# Nanobody mutations against a DUF3310 domain-containing protein

The target was a DUF3310 domain-containing protein from Caudoviricetes.

Target sequence: MTDHDAVNHPRHYTSHPSGVECLQITRLLSFDAGNAVKYVWRTDLKNGLEDLDKARFYLADHLREIGQYATMPTRAIVLLDLVARAEVELHGRGHYRPRFFRAMVLGDTAAAHLIVNTHLEEIQP

Starting nanobody, numbered sequentially along the chain: EVQLVESGGGLVQAGGSLRLSCVASGIIDDDNFMAWYRQPPGNERDWVATIHSKKTEYADSVKGRFTVSRDNAKNTLYLQMNSLEPEDTATYYCWDIDYWIWGQGTLVTVSS

A model of the two together, with the target as the first chain:
Amino acid sequence: MTDHDAVNHPRHYTSHPSGVECLQITRLLSFDAGNAVKYVWRTDLKNGLEDLDKARFYLADHLREIGQYATMPTRAIVLLDLVARAEVELHGRGHYRPRFFRAMVLGDTAAAHLIVNTHLEEIQP
Amino acid sequence: EVQLVESGGGLVQAGGSLRLSCVASGIIDDDNFMAWYRQPPGNERDWVATIHSKKTEYADSVKGRFTVSRDNAKNTLYLQMNSLEPEDTATYYCWDIDYWIWGQGTLVTVSS
Repeated sequence: MTDHDAVNHPRHYTSHPSGVECLQITRLLSFDAGNAVKYVWRTDLKNGLEDLDKARFYLADHLREIGQYATMPTRAIVLLDLVARAEVELHGRGHYRPRFFRAMVLGDTAAAHLIVNTHLEEIQP
Repeated sequence: EVQLVESGGGLVQAGGSLRLSCVASGIIDDDNFMAWYRQPPGNERDWVATIHSKKTEYADSVKGRFTVSRDNAKNTLYLQMNSLEPEDTATYYCWDIDYWIWGQGTLVTVSS
């Protein structure tokens, strides 16, 4: 039962309007960068604040322990760009999600952290 | 197609000041995430400062010396650089994440 709880969550973790799957990207990244991508990816209405707070934690940890830039293999850059373009189509270019994915195309965890933190502050006045 | 054009670079003595401008051909407003980056000769491009809404962030190496600001009526981003040091020598680039574009850069040379 518990080892296959995929019935409740399979589409949240494996599908995106771009056709890209989250694991295709996160397996190419460092632990902190991969987790930040994962948690922004899976935001939903029930757990959106908690997931964004987790993404913020991993971005801050990367900034503190590694530095501003995450190493971004070419394959991850291509896949993140596809995701970001689809996010622009869905939400518009000024939404926090396409902004986040575009920052990660550059590997710029400082910009990504500011984007996520700013959104968290906007929804928690 | 939006374009960004940086200007204001030049040769300056250590301790001096410069103000860089980045003019956008499209509309920018408080919601745009914009940033300054710099590329020292022979090195990778480094983040300098970011502005979004009323929030600004600075790299530790420039904090207290550089100030980023924006004039939305003129579609212009500014970088005021004070107390310049030879280590600040670089090509400075304007970046807009929402339009996904860079400018051509403007060279700042700080002589000792």

All structures and binding effects described here were computed, not measured.

## Trial 1

The CDR3 mutation p.Asp98Arg scored below the baseline, the starting nanobody. Binder Asp98 had formed a salt bridge with target Arg99, packed against target Arg93 and hydrogen-bonded through backbone to target Arg102. The variant had no reliable pose, plausibly because it put a positive charge among three arginines.

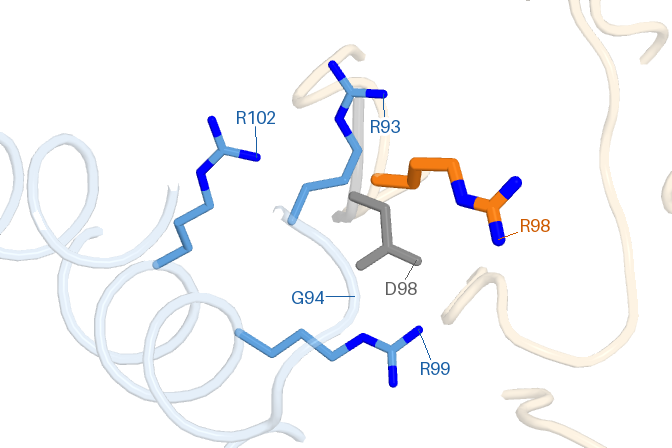
The p.Asp98Arg variant laid onto the earlier pose, with the old side chain gray, the new one orange and target Arg93, Gly94, Arg99 and Arg102 blue. In every panel, a dashed line is a polar contact in that particular model; the description keeps to bonds found in a majority of the models.

## Trial 2

Together, p.Thr50Asn and p.His52Tyr in CDR2 and p.Ile97Leu in CDR3 were predicted to impair binding. In the baseline, Thr50 rested on target Leu114, His52 hydrogen-bonded to target Arg99, and Ile97 lay against target Arg99, Arg102 and Ala103. The variant could not be placed with confidence, and no single mutation could be blamed.

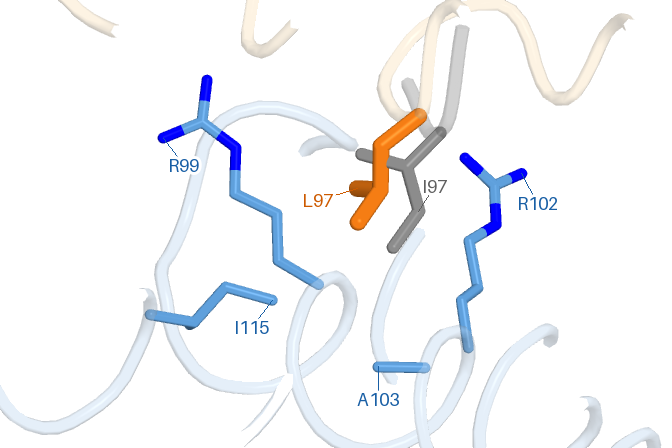
The p.Ile97Leu site with target Arg99, Arg102, Ala103 and Ile115.

## Trial 3

With p.His52Phe, p.Ile97Val and p.Tyr99Arg, the modelled interface deteriorated. The set removed the hydrogen-bonding ring of binder His52, shortened Ile97 and put a positive charge where binder Tyr99 had packed on target Arg93. Repulsion there may have contributed, but no dependable pose emerged to show it.

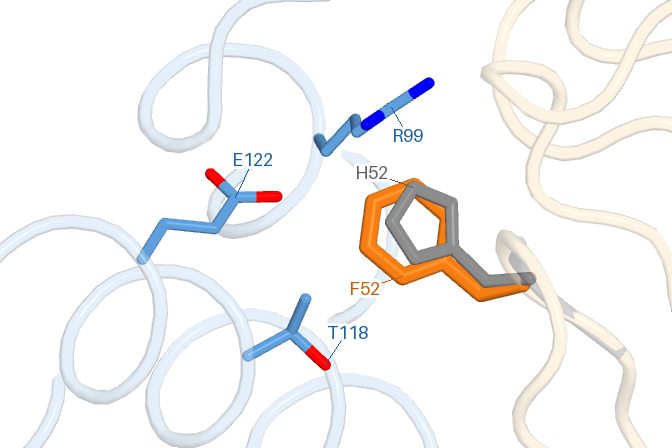
The p.His52Phe site laid onto the earlier pose, with target Arg99, Thr118 and Glu122.

## Trial 4

On its own, p.Asp98Asn scored below the baseline. Asparagine is about the size of aspartate but neutral, so it could not keep the salt bridge to target Arg99. The pose was uncertain, although the result suggested that the charge mattered.

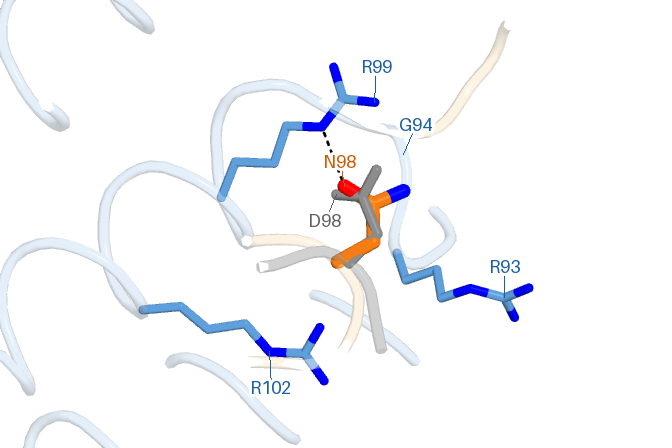
The p.Asp98Asn site with target Arg93, Gly94, Arg99 and Arg102.

## Trial 5

Combining p.Asp31Leu in CDR1 with p.Ile97Leu and p.Asp98Glu was predicted to impair binding. Binder Asp31 had made a backbone hydrogen bond to target Arg99, which Ile97 and Asp98 also contacted. Position 98 stayed acidic, but without a trustworthy pose the cause remained unresolved.

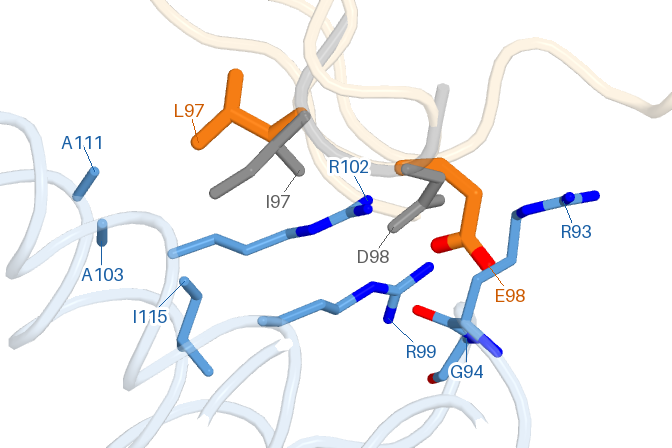
The p.Asp98Glu and p.Ile97Leu sites laid onto the earlier pose, with target residues including Arg93, Arg99, Arg102 and Ala103.

## Trial 6

The modelled interface improved greatly with p.Trp95Phe in CDR3, and this variant became the baseline. Like the tryptophan, Phe95 packed against Leu106 in a target helix, while binder Phe33 gained a contact with target Thr118. The smaller ring may have let the nanobody settle more closely, though these modest contact changes did not fully explain the gain.

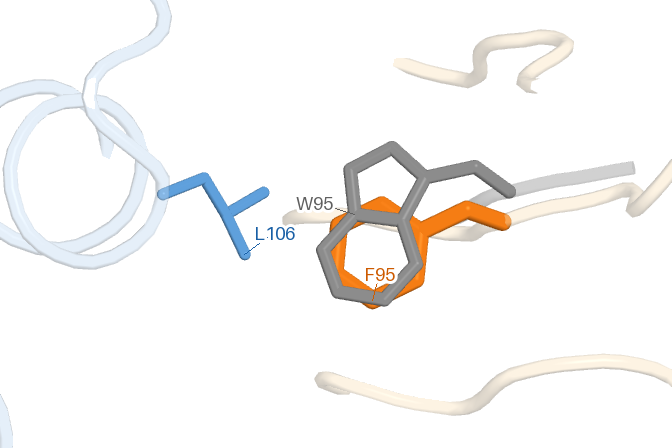
The p.Trp95Phe site with target Leu106.

## Trial 7

A variant carrying p.Ala59Asp, p.Asp98Ile and p.Tyr99Ser scored far below the new baseline. Binder Ala59, in CDR2, had only grazed target Gln68. The other mutations removed the acid paired with target Arg99 and the ring lying against target Arg93. Those losses seemed the likelier causes, but no reliable pose was found.

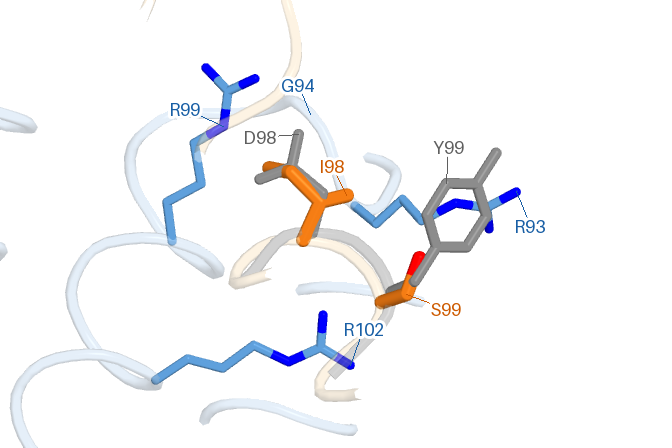
The p.Asp98Ile and p.Tyr99Ser sites laid onto the earlier pose, with target Arg93, Gly94, Arg99 and Arg102.

## Trial 8

The single mutation p.Tyr99Asn was predicted to impair binding severely. Binder Tyr99 had packed against Arg93 in a target loop, whereas asparagine only brushed that residue and target Arg102. An aromatic ring offers arginine a broad surface, which the small amide probably could not replace.

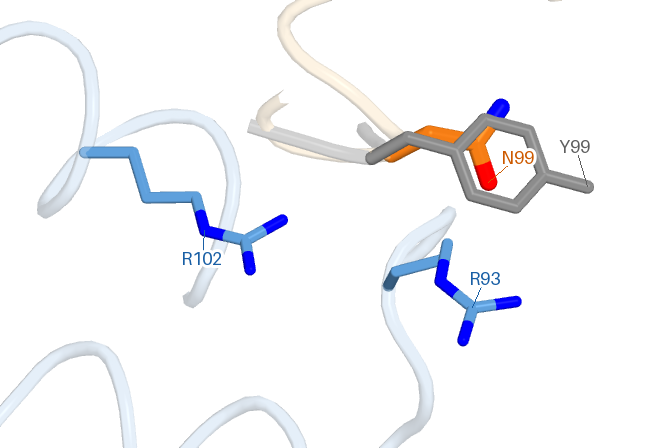
The p.Tyr99Asn site with target Arg93 and Arg102.

## Trial 9

Tested alone, p.Asp98Glu scored far below the baseline. Binder Glu98 kept the salt bridge to target Arg99 and the other contacts of aspartate, adding packing on target Arg99 and a backbone hydrogen bond to target Arg93. The contacts did not account for the decline.

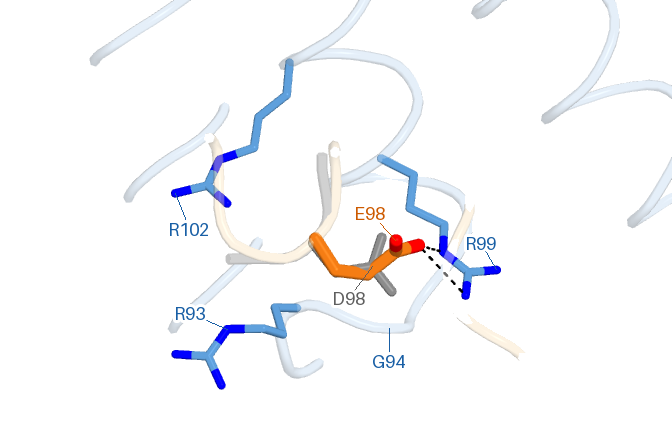
The p.Asp98Glu site with target Arg93, Gly94, Arg99 and Arg102.

## Trial 10

With p.Tyr99Asp, the modelled interface deteriorated sharply. An acid might have paired with target Arg93, where the tyrosine had packed, but the variant had no well-defined pose. As with asparagine, loss of the large ring was a plausible cause, and complementary charge did not compensate.

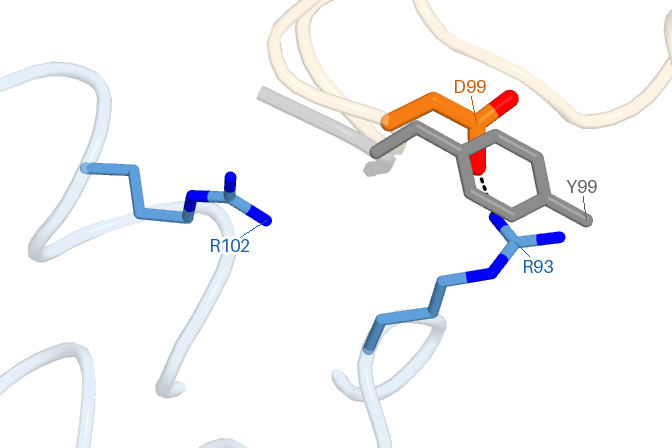
The p.Tyr99Asp site with target Arg93 and Arg102.

## Trial 11

The combination of p.Asp31Asn, p.His52Phe and p.Trp100Phe scored about level with the baseline and was not adopted. Binder Asn31 kept the backbone hydrogen bond to target Arg99. Phe52 packed on target Arg99 and Thr118, which His52 only skimmed in this baseline, while binder Phe33 lost its contact with Thr118. In CDR3, Phe100 covered target Arg102, Val105 and Leu106 as tryptophan had. Gains and losses may have cancelled.

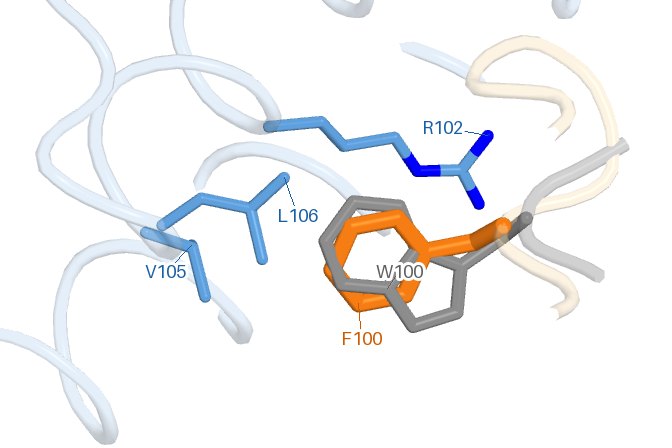
The p.Trp100Phe site with target Arg102, Val105 and Leu106.

## Trial 12

Retested on the Phe95 baseline, p.Asp98Asn was predicted to impair binding markedly. Binder Asn98 made backbone hydrogen bonds to target Arg93 and Arg102, but it no longer packed on Arg93, and an ordinary hydrogen bond replaced the salt bridge to target Arg99. Neutral polar contacts appeared to be a poor substitute for the charge.

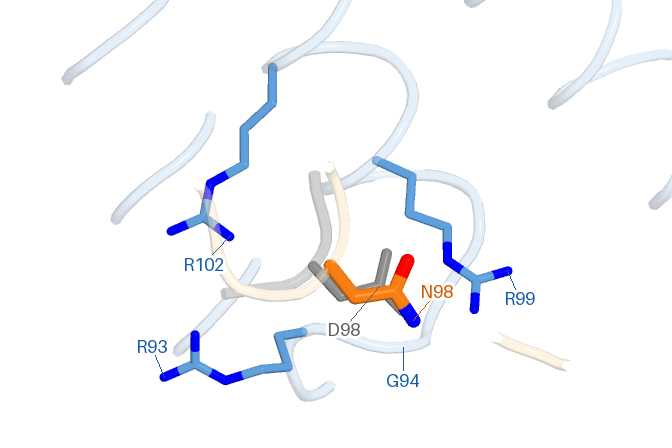
The p.Asp98Asn site with target Arg93, Gly94, Arg99 and Arg102.

## Trial 13

Introduced together, p.His52Phe, p.Asp98Glu and p.Trp100Phe scored above the baseline, and all three were carried forward. Binder Phe52 now packed on target Arg99, Leu114, Ile115 and Thr118, a largely nonpolar helical surface suited to a plain ring. Glu98 made the same contacts as in trial 9, and Phe100 preserved those of tryptophan. Binder Phe33 exchanged target Arg99, Leu114 and Thr118 for Ala111, and binder Lys55 gained a hydrogen bond to target Thr118.

Glu98 had fared badly alone, and the two phenylalanines had brought no gain alongside Asn31. The benefit therefore appeared to depend on the combination.

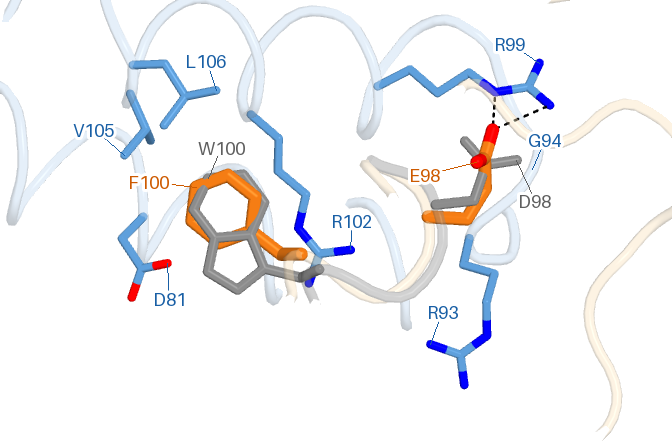
The p.Asp98Glu and p.Trp100Phe sites with target residues including Arg93, Arg99, Arg102, Val105 and Leu106.

## Trial 14

The modelled interface deteriorated greatly with p.Phe52Tyr. Binder Tyr52 hydrogen-bonded to target Arg99 but lost the packing on target Leu114 and Ile115, and binder Lys55 lost its bond to target Thr118. New contacts elsewhere, including binder Phe33 with target Leu114 and binder Arg45 with target Tyr69, did not compensate. Accommodating the hydroxyl may have drawn the ring off the nonpolar patch.

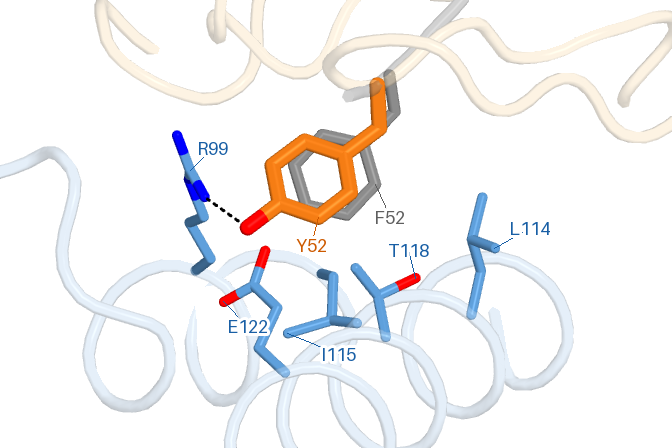
The p.Phe52Tyr site with target Arg99, Leu114, Ile115, Thr118 and Glu122.

## Trial 15

In CDR2, p.Ser53Pro scored far below the baseline. Binder Ser53 had lightly touched target Thr118 and Glu122, whereas proline made no persistent contact. Binder Thr50 gained packing on target Leu114, but Phe52 lost target Ile115. The rigid proline may have distorted the loop that positioned Phe52.

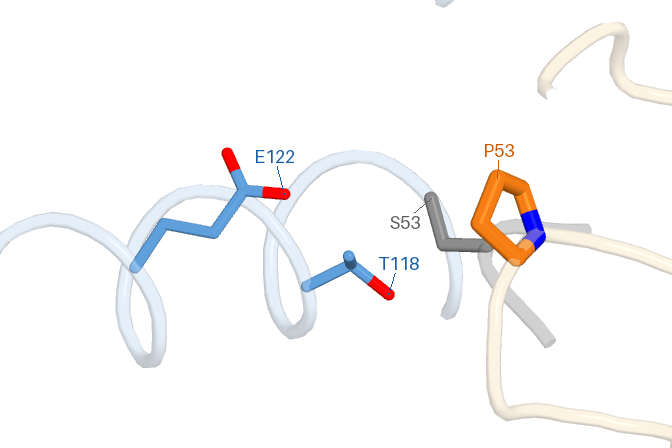
The p.Ser53Pro site with target Thr118 and Glu122.

## Trial 16

At the same position, p.Ser53Lys was predicted to improve binding and entered the baseline. Where serine had made only glancing contact, binder Lys53 packed against target Thr118 and Glu122 and formed a salt bridge with Glu122. That pairing apparently outweighed the nearby positive charge of target Arg99.

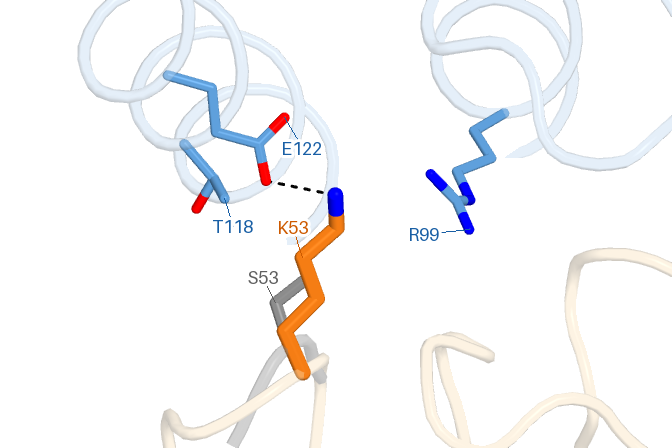
The p.Ser53Lys site with target Arg99, Thr118 and Glu122.

## Trial 17

With p.Phe52Lys, p.Lys55Asn and p.Ile97Phe, the variant scored far below the baseline. The set put a charge where binder Phe52 had covered target Leu114 and Ile115, removed the Lys55 salt bridge to target Glu121, and enlarged the side chain lying against target Ala103. Each change could have been harmful, but the pose was too uncertain to distinguish them.

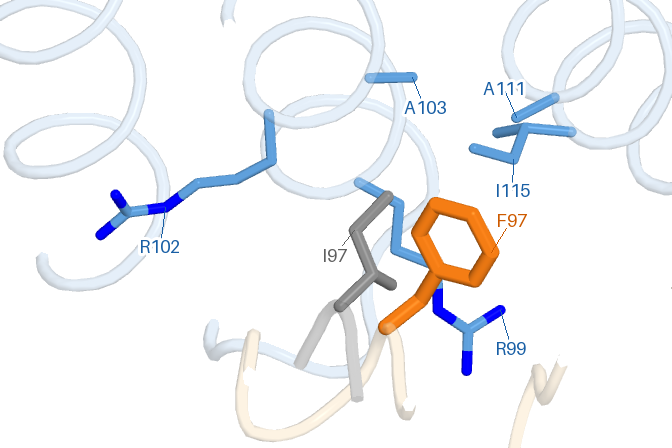
The p.Ile97Phe site with target Arg99, Arg102, Ala103, Ala111 and Ile115.

## Final design and target preferences

The best design, from trial 16, carried p.His52Phe, p.Ser53Lys, p.Trp95Phe, p.Asp98Glu and p.Trp100Phe. It scored far above the starting nanobody, and its interface was predicted with confidence.

Final sequence: EVQLVESGGGLVQAGGSLRLSCVASGIIDDDNFMAWYRQPPGNERDWVATIFKKKTEYADSVKGRFTVSRDNAKNTLYLQMNSLEPEDTATYYCFDIEYFIWGQGTLVTVSS

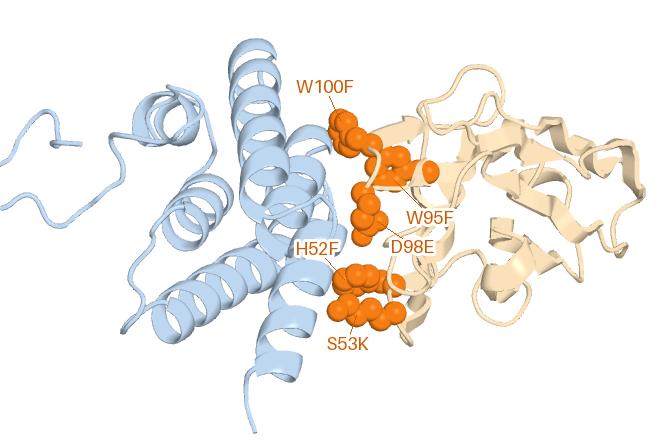
The final complex, with the target pale blue, the binder pale orange and side chains that differ from the start as orange spheres.

The predictions favored nonpolar rings over the target's helices: binder Phe95 on target Leu106, and binder Phe52 on target Leu114 and Ile115. Binder Phe100 was accommodated on target Val105 and Leu106, though never tested alone. Binder Ile97, against target Ala103, appeared worth keeping, with the caveat that it was replaced only in combinations.

Around the target's Arg93, Arg99 and Arg102, the predictions favored an acid at binder position 98 and tyrosine at binder position 99. Glutamate at 98 was preferred only alongside Phe52 and Phe100. The target's acidic Glu122 and Glu121 were matched by binder Lys53 and Lys55, respectively.

The changes to avoid in the binder, according to these models, were a neutral or positive residue at 98, a small polar residue at 99, tyrosine in place of Phe52 and proline at 53.